# Side-chain recognition between a minibinder and nucleoside 2-deoxyribosyltransferase

Target, nucleoside 2-deoxyribosyltransferase: MIVKALKEEIKKVQETETCFIITPIGDDTSIIRRKTDGLINNVIRPVCEKLNFKAIPAHEIDKSGSITNQVIKLILDSKLVIANLTGLNPNVMYELAIRHAVGLPILCLAEKSTELPFDITTERTIFYCDDMFGAIELKSELEKKIKATLNDTEIDNPIYRVAKEKSIIKNIERLEDKEEKNSLLYIINKLDNIEKRIPVLKTDLSIPKRIVDIKLIFDKSIKSQYEDIETKIYEIIPTCLVARQTIDKENEIFIYNLAPLDDIENVISNLKNRLEYTLNLTIIEYEIFRMHLQ

Starting minibinder, 78 residues: MSEELKETIRRLRQAIFAFKEQIDQYAQFKLAKKAGETTSADGKYNFKGITDEQMDKSLQRHADIFLSLYKKYQRLAQ

Co-folded model of the target and the binder:
């Protein structure tokens, strides 16, 4: 019940998923560019918009056609990639190989005359005719294949690129309640997508933020006051989780996700003041026992 | 970019990280209870004395903080 209600709250958060388009880039006046723009504007973009995706063509990112770090990041991070293999452009084939290497969803388009390399095994290749009827057929087939790819991830185990989050997804997948499992996977995916779209501040890139888990050590047993201590900690740090790691040490408490490392002294000072004032307890020591990269 | 927007971005990223961690703790809590255990299988967490209500409240709290910060971010970034 709580997880389903949370899913519905998170669902109201507006976001548009990203579909990155790998395609041949020609000069602005070339036949290749005209065909590419036609395919994007008349087929891919309308289908993506219907499915709540923002289509980002490669040539809108890097007009030179060279592979940049920004292009590579989009290949690795986009929820969906569509690659136009017509003509077997070497840059397109290189970018396709990058996406294949990470094992993330990709759909390939090719004009019917295209002979694909044997190592492109065709699980998501759509062959089309480059004419008005072919565009109608391609729209329908593209929509079906995108939905099939998304359905597999949404029904059983919505797989989103979260390399750091693989263990979280595995734990969720082991839950027996299907509604709970699907709701948590939905929330994780939404958070990951929003995180990718938030600007990365340049000053934060050089030093990864570390969130610490700590152990607090008290001057006496806290067994009779555990709930009072927990309540006071949550008043200061609502984003943490207070837990006991061992029952045998009655003067210790564990706090997960306490604060960023550079804020820890301020947070500990506030905890000391609040707990000593209200509960007649003294924190004699704290130990950082785990740090997580943010 | 304004300093307020920069700080909102920093807090939002921290809230997203914490919310993901809380989802992991919630899932491991449910798995441990199903197995009749008080620790997670990987040994990361000890849930002894933690109730369903406490886990539910913690999950809701993380969601509320994220939603508040994301709404603020959207206003500042428009």
């Amino acid at each position: 019940m709580i997880v389903k209600a949370l899913k519905e709250e998170i669902k109201k958060v507006q976001e548009t998923e990203t579909c990155f388009i790998i395609t041949p880039i020609g000069d602005d006046t070339s036949i290749i560019r005209r065909k590419t723009d036609g395919l994007i504007n008349n087929v891919i973009r309308p289908v993506c918009e219907k499915l709540n995706f923002k289509a980002i063509p490669a040539h809108e990112i890097d007009k030179s056609g060279s592979i940049t770090n920004q292009v590579i990041k989009l290949i690795l991070d986009s929820k969906l990639v569509i690659a136009n293999l017509t003509g077997l452009n070497p840059n397109v084939m290189y970018e396709l190989a990058i996406r294949h290497a990470v094992g993330l969803p990709i759909l390939c388009l090719a004009e019917k005359s295209t002979e694909l390399p044997f190592d492109i095994t065709t699980e998501r290749t759509i062959f089309y005719c480059d004419d008005m009827f072919g565009a109608i057929e391609l729209k329908s087939e593209l929509e079906k294949k995108i939905k099939a790819t998304l359905n597999d991830t949404e029904i059983d185990n919505p797989i989103y690129r979260v390399a750091k989050e693989k263990s979280i997804i595995k734990n969720i997948e082991r839950l027996e309640d299907k509604e709970e499992k699907n709701s948590l996977l939905y929330i994780i995916n939404k958070l990951d997508n929003i995180e990718k779209r938030i600007p990365v501040l340049k000053t934060d890139l050089s030093i990864p933020k570390r969130i610490v888990d700590i152990k607090l050590i008290f001057d006496k047993s806290i067994k009779s006051q555990y709930e009072d201590i927990e309540t006071k900690i949550y008043e200061i740090i609502p984003t943490c989780l207070v837990a006991r790691q061992t029952i045998d040490k009655e003067n210790e408490i564990f706090i997960y996700n306490l604060a960023p490392l550079d804020d820890i002294e301020n947070v500990i000072s506030n905890l000391k003041n609040r707990l000593e004032y209200t509960l007649n307890l003294t924190i004699i020591e704290y130990e950082i026992f785990r740090m997580h990269l943010q | 970019m304004s300093e307020e927007l920069k700080e909102t971005i920093r807090r939002l990223r921290q809230a997203i990280f914490a919310f993901k961690e809380q989802i992991d703790q919630y899932a491991q809590f449910k798995l441990a209870k199903k197995a009749g255990e008080t620790t997670s299988a990987d040994g990361k967490y000890n849930f002894k004395g933690i109730t369903d209500e406490q886990m539910d409240k913690s999950l809701q709290r993380h969601a509320d903080i994220f939603l508040s910060l994301y709404k603020k971010y959207q206003r500042l970034a428009q």

The site centred on a helical stretch of the target, where nonpolar L184, I187, I188, L191 and I194 lay beside acidic D192 and E195. The binder's first helix met this surface with I16, F19, K20 and I23, and its second added F66 and Y70. Further contacts reached the target's I198–L201 loop and the strands bearing L241 and Y256.

All structures and outcomes here were computed, and none was confirmed by experiment. Each mutant was compared with its parent, the best design up to that point.

## I9V + F66Y

I9V + F66Y left predicted affinity about level, and the starting design remained the parent. The shorter V9 kept target P199 and L201 but lost I198. Y66, with its added hydroxyl, held target L191 while giving up I10 and I194. New contacts elsewhere may have offset these losses.

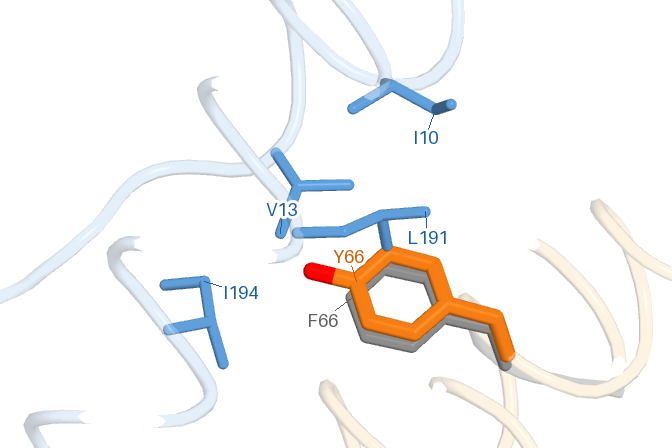
F66Y, with the old side chain gray, the new one orange, and target I10, V13, L191 and I194 blue. Each close-up shows one of several predicted models, with close polar atoms joined by dashes; a bond that most other predictions lack is treated as absent in the text.

## Y45F + D56V + L67K

This triple mutant was predicted to bind much like the parent and was set aside. F45 lost the tyrosine's contact with target Y256, while positions 56 and 67 let go of target I2 and I10, respectively. These peripheral contacts appeared dispensable or readily compensated.

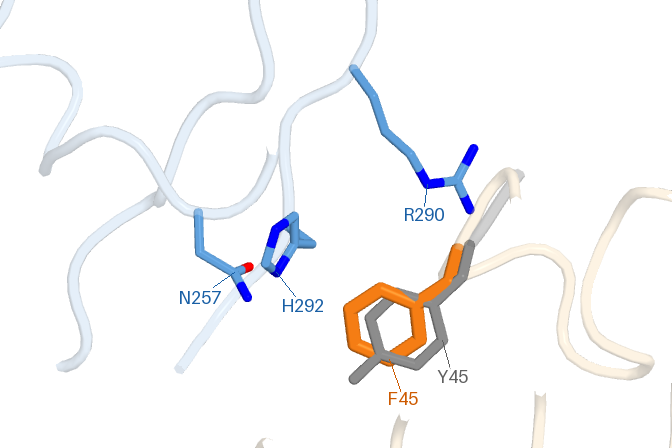
Y45F near target N257, R290 and H292, with the old binder laid onto the new pose.

## Q14A + E21M + Y73M

The modelled interface held steady under these substitutions, so the parent stayed. Binder Q14 had only grazed target A259 and Q294, leaving alanine little to lose. M21 loosened the contact with target N257, and M73 exchanged one nonpolar partner, target P199, for its neighbour I198.

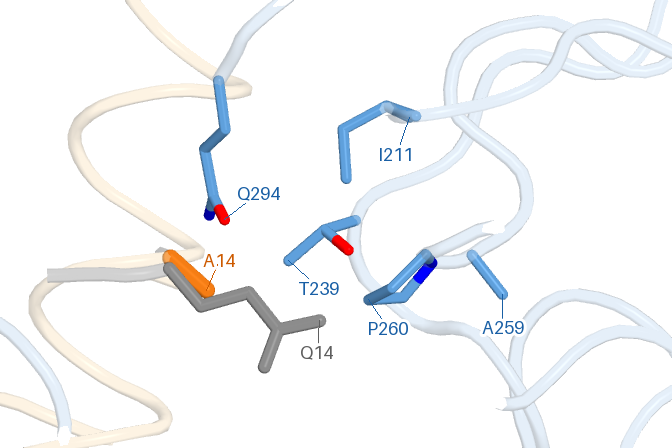
Q14A beside target I211, T239, A259, P260 and Q294.

## Q25H + I65L

With Q25H + I65L the modelled interface improved, and this mutant became the parent. The local contacts did not explain why: H25 merely brushed target L241, against which glutamine had packed, and L65 met target P238 as isoleucine had. Elsewhere, binder R13 gained a salt bridge to target E195, and binder Q14 and K44 gained hydrogen bonds to target P260 and R290. A small shift in seating may have been responsible, but neither substitution was tested alone.

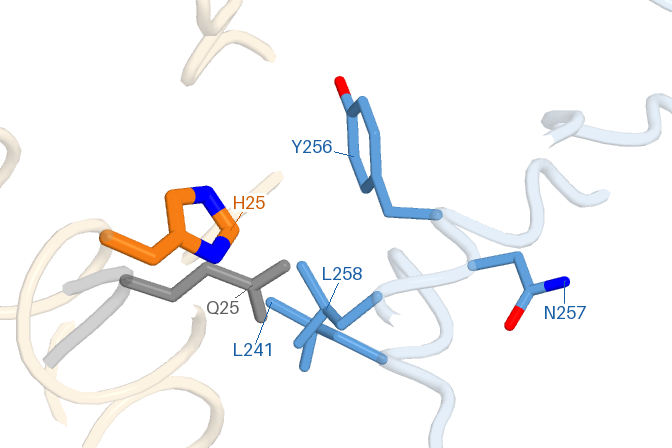
Q25H with target L241, Y256, N257 and L258.

## D24N + Q60E

Predicted affinity hardly moved with D24N + Q60E, and neither substitution was kept. N24 preserved both the packing against target I168 and the hydrogen bond to target N171, suggesting that this position needed no negative charge. E60 lost target L6 and a hydrogen bond to target E9, plausibly because the two carboxylates repelled each other.

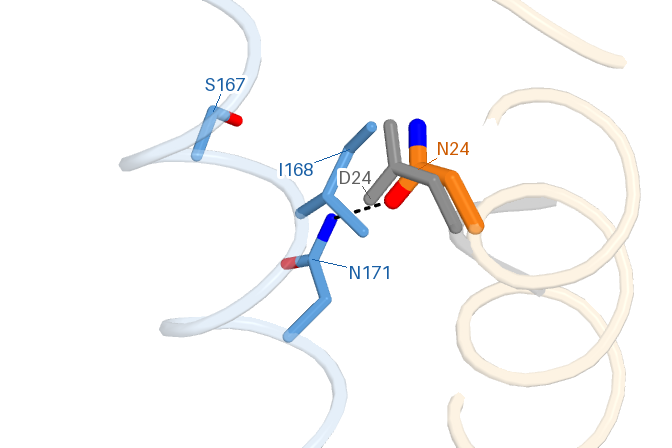
D24N beside target S167, I168 and N171.

## F19K + K34R + L59T

This mutant was predicted to bind far worse and was discarded. It could not be placed reliably on the target, so its contacts were unknown. In the parent, F19 had rested against target I10, I187 and L191, a nonpolar patch where burying a lysine would probably be costly. The other substitutions could also have disturbed the K34 salt bridge to target E176 and the L59 contact with target L6.

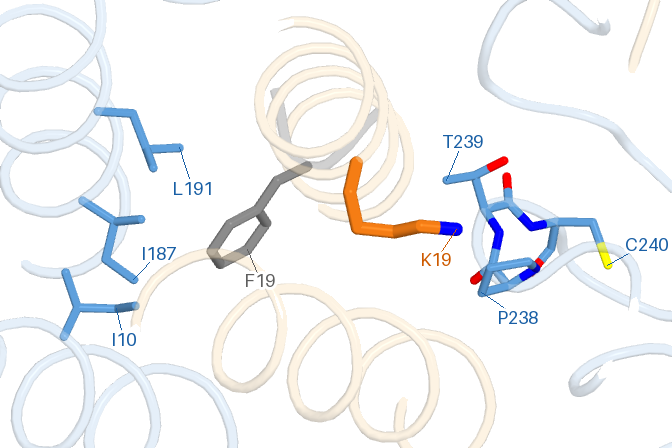
F19K laid onto the parent's pose, among target I10, I187, L191, P238, T239 and C240.

## R10K + F17G + Q74N

Predicted affinity fell with R10K + F17G + Q74N, leaving the parent in place. Position 10 made only glancing contacts before and after. G17 lacked the ring that had covered target I211 and Q294, and N74 lost a hydrogen bond to the backbone of target Q14. Either loss, or glycine's tendency to loosen a helix, could have contributed.

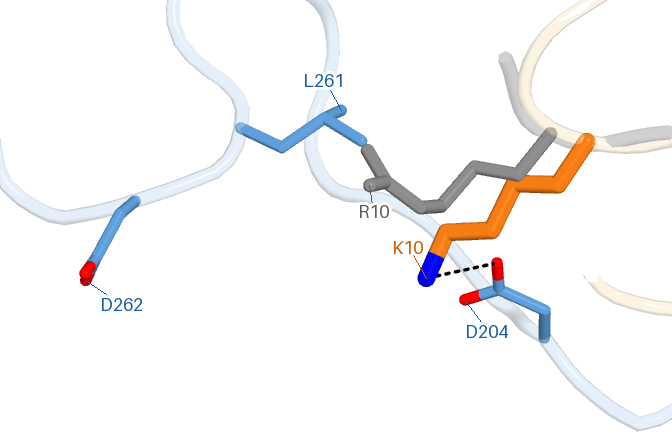
R10K near target D204, L261 and D262.

## I16P + G49A

The modelled interface deteriorated with I16P + G49A, and the pair was dropped. Direct contacts changed little: P16 still lay against target L191 and E195, and A49 still skimmed target A243 and R244. However, the salt bridge and hydrogen bonds acquired with Q25H + I65L disappeared. Proline cannot donate a backbone hydrogen bond and may have distorted the first helix, although its effect was not separated from that of G49A.

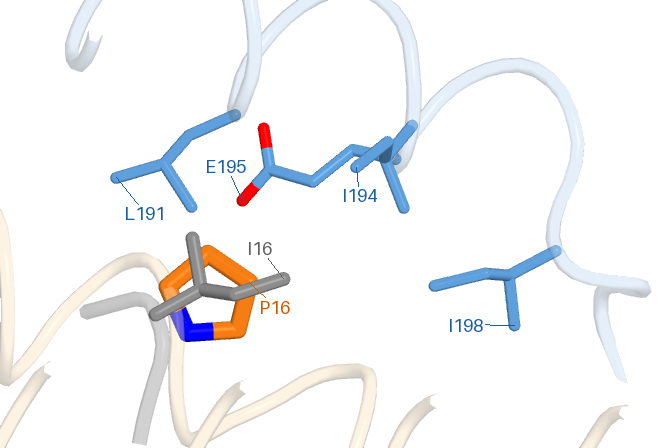
I16P with target L191, I194, E195 and I198.

## L12V + A18H

L12V + A18H was predicted to bind worse and was not carried forward. V12 retained target I198, whereas H18 contacted target I211 in place of T239. Hydrogen bonds from binder Q14 to target P260 and from binder K44 to target R290 were lost. Valine's modest helix propensity or a poorly accommodated imidazole might have altered the fit.

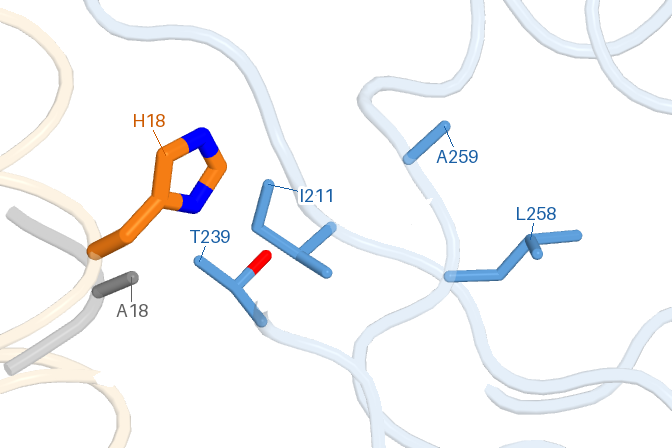
A18H beside target I211, T239, L258 and A259.

## A27Y + N46M + G49Q

These substitutions made no appreciable difference to predicted affinity, and the parent stood. The bulky Y27 kept target I172 but lost N171, and nearby binder I23, Q28 and K34 also shed contacts. In the binder's loop, M46 remained at the fringe of target Y256, while Q49 reached target Q245 and T246. Gains and losses may have cancelled.

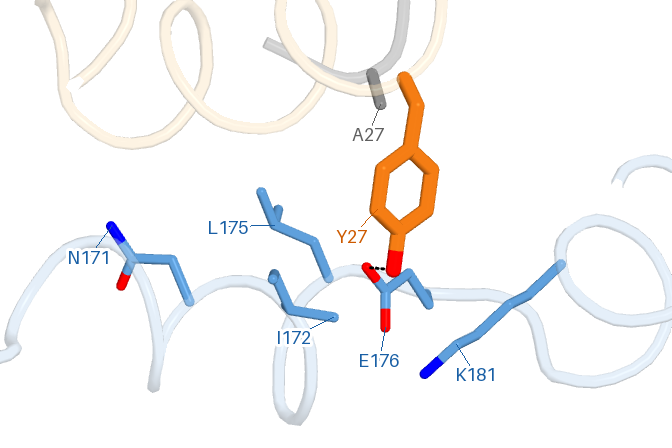
A27Y among target N171, I172, L175, E176 and K181.

## R13H + Q22M + H25Q

The modelled interface was about as good with these substitutions as without, and they were not adopted. H13 gave up arginine's salt bridge to target E195, but stayed against target I198 and hydrogen-bonded to the backbone of target P199. M22 grazed target N257, to which the restored Q25 made a hydrogen bond. Histidine thus seemed unnecessary at position 25, at least in this combination.

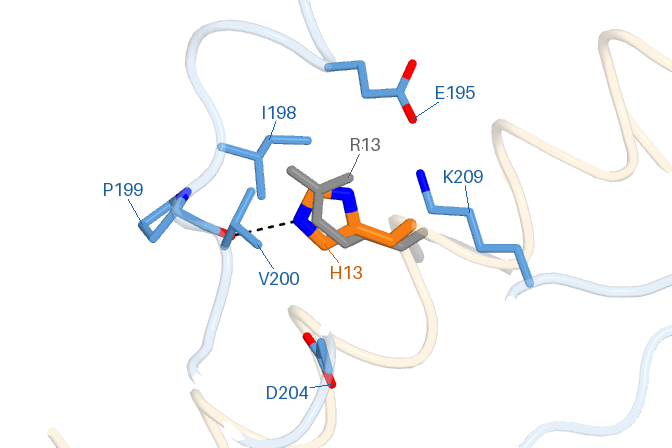
R13H with target E195, I198, P199, V200, D204 and K209.

## F19L + F66Y

Predicted affinity fell sharply with F19L + F66Y, which yielded no dependable binding geometry and was rejected. Both phenylalanines of the parent had contacted target I10 and L191. Because F66Y had been tolerated alongside I9V, suspicion fell on the smaller leucine at position 19, or on altering both rings of one hydrophobic cluster at once.

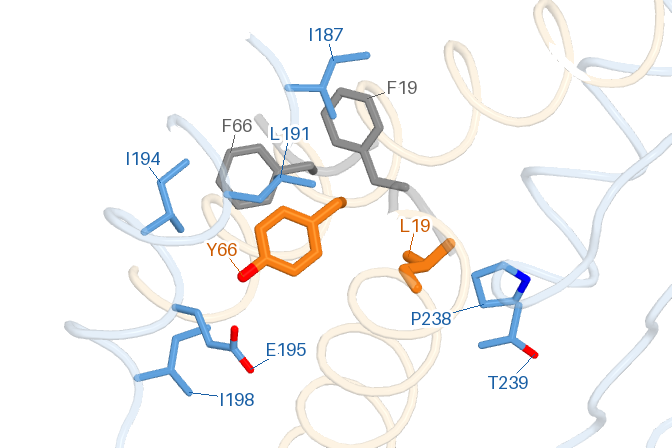
F66Y and F19L near target I187, L191, I194, E195, I198, P238 and T239.

## R13K + F19T + Y73H

The modelled interface deteriorated severely in this mutant, and the parent was retained. Its position on the target was too uncertain to assign contacts. Previously, R13 had paired with target E195, and Y73 had covered target I198 and P199. Lysine, leucine and threonine at position 19 had now each accompanied a large decline, which suggested a need for the phenyl ring, though other substitutions were always present.

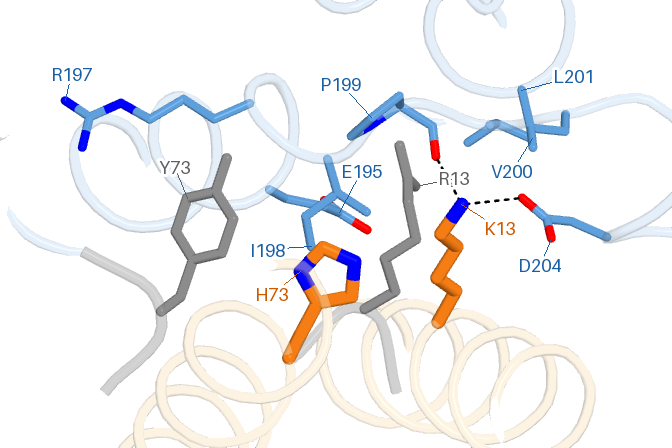
R13K and Y73H beside target E195, R197, I198, P199, V200, L201 and D204.

## K20W + Y70H

K20W + Y70H was predicted to bind about as well as the parent and did not replace it. W20 forfeited salt bridges to target D192 and E195, but kept target I188 and L191 and extended to E165 and I168. Broader packing may have made up for the lost charge pairing. The smaller H70 retained target I194 and lost V13.

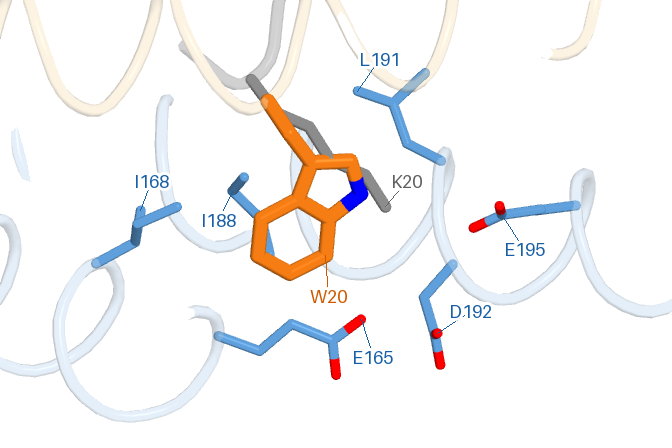
K20W among target E165, I168, I188, L191, D192 and E195.

## R11K + Q14L + A18Y

Predicted affinity rose with R11K + Q14L + A18Y, and all three passed into the new parent. K11 reached target L261, where arginine had had no stable partner. L14 surrendered glutamine's hydrogen bond to the backbone of target P260 but packed against target K209 and L261. Y18 supplied that bond instead and spread across target I211, A259, P260 and L261, whereas alanine had touched T239.

Together, the substitutions appeared to bury more of this largely nonpolar patch while keeping its backbone hydrogen-bonded. The earlier H18 had also reached target I211, but without bonding to P260. No mutant isolated the share of each substitution.

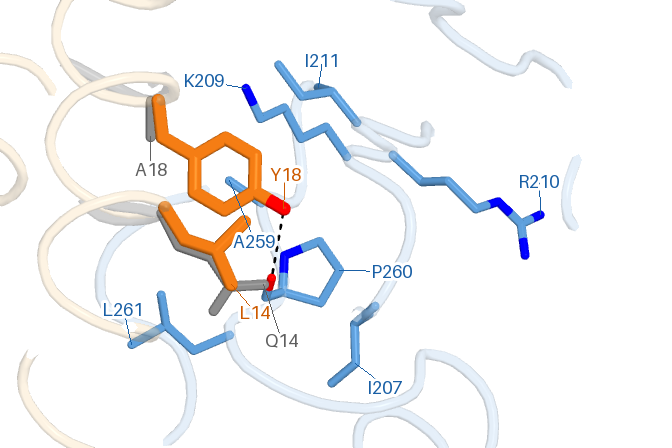
A18Y and Q14L with target I207, K209, R210, I211, A259, P260 and L261.

## A15L + K20T + L59F

A large fall in predicted affinity ruled out this mutant. T20 kept target I188 but lost L191 and the salt bridges to target E165, D192 and E195. Unlike tryptophan, threonine offered no extra packing in return. L15 only skimmed target T239, while F59 gained contacts with target V3, L6, L184 and I187. The losses at position 20 may have outweighed those gains, or the larger side chains may have strained the fit.

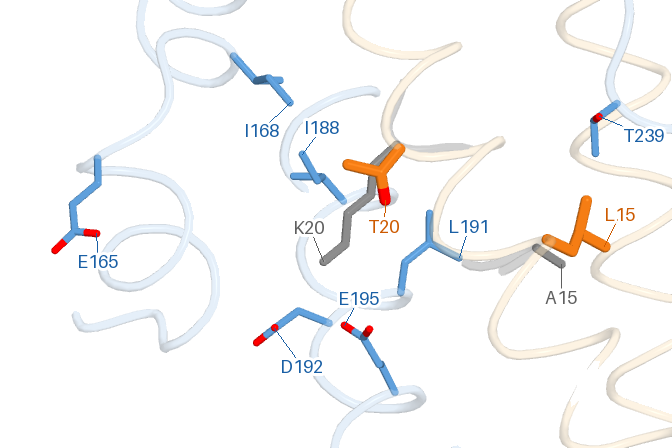
K20T and A15L near target E165, I168, I188, L191, D192, E195 and T239.

## K11R + L14V + I16F

This combination was predicted to bind worse, so the parent was kept. R11 loosened the contact with target L261, and V14 held L261 but traded target K209 for P208. Binder F17 also lost target K209. F16 added target I194 and I198 to the isoleucine's contacts, but any benefit seemed to be outweighed by crowding or by poorer packing around positions 11 and 14.

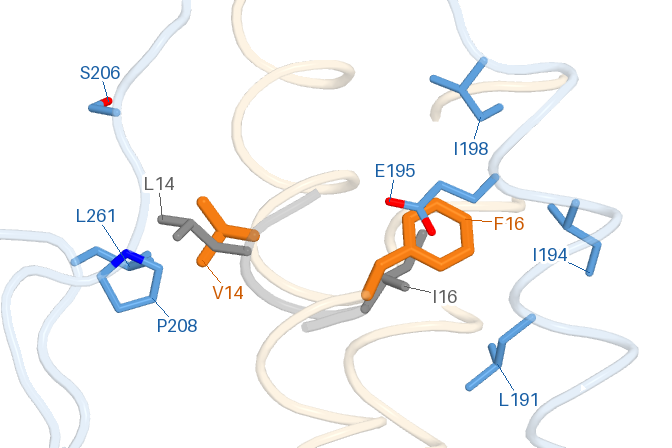
I16F and L14V beside target L191, I194, E195, I198, S206, P208 and L261.

## R11K + Q14L + A18Y + Q25H + I65L

The best design overall carried these five substitutions. It was predicted to bind far better than the starting minibinder, and its interface was modelled with confidence.

Final sequence: MSEELKETIRKLRLAIFYFKEQIDHYAQFKLAKKAGETTSADGKYNFKGITDEQMDKSLQRHADLFLSLYKKYQRLAQ

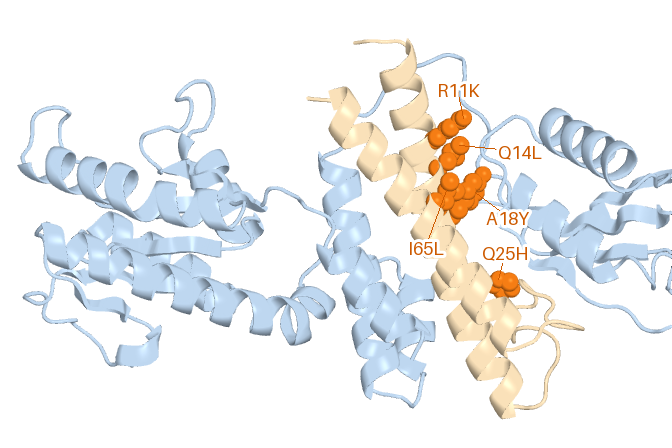
The whole final complex, with the target pale blue, the binder pale orange, and side chains that differ from the start as orange spheres.

## What the target asked of a binder

The predictions favoured a nonpolar core over target L184–I194, supplied by binder I16, F19, I23 and F66. Phenylalanine at position 19 appeared especially important, since every mutant lacking it fared far worse. Beside the core, position 20 seemed to need a long side chain, either lysine to pair with the target's acids or tryptophan to pack broadly.

At the patch formed by target K209, I211 and A259–L261, the favoured arrangement was binder K11, L14 and Y18 together, combining aliphatic and aromatic packing with a hydrogen bond to the target backbone. Binder H25 and L65 were favoured as a pair, for less evident reasons. Binder positions 24, 27, 45, 46, 56, 60 and 67 tolerated the replacements tried.

The predictions argued against replacing F19, shortening K20 to threonine, or putting proline or glycine at positions 16 and 17 of the first helix. They also disfavoured L12V + A18H and K11R + L14V + I16F. Each of these cautions rested on mutants with several substitutions.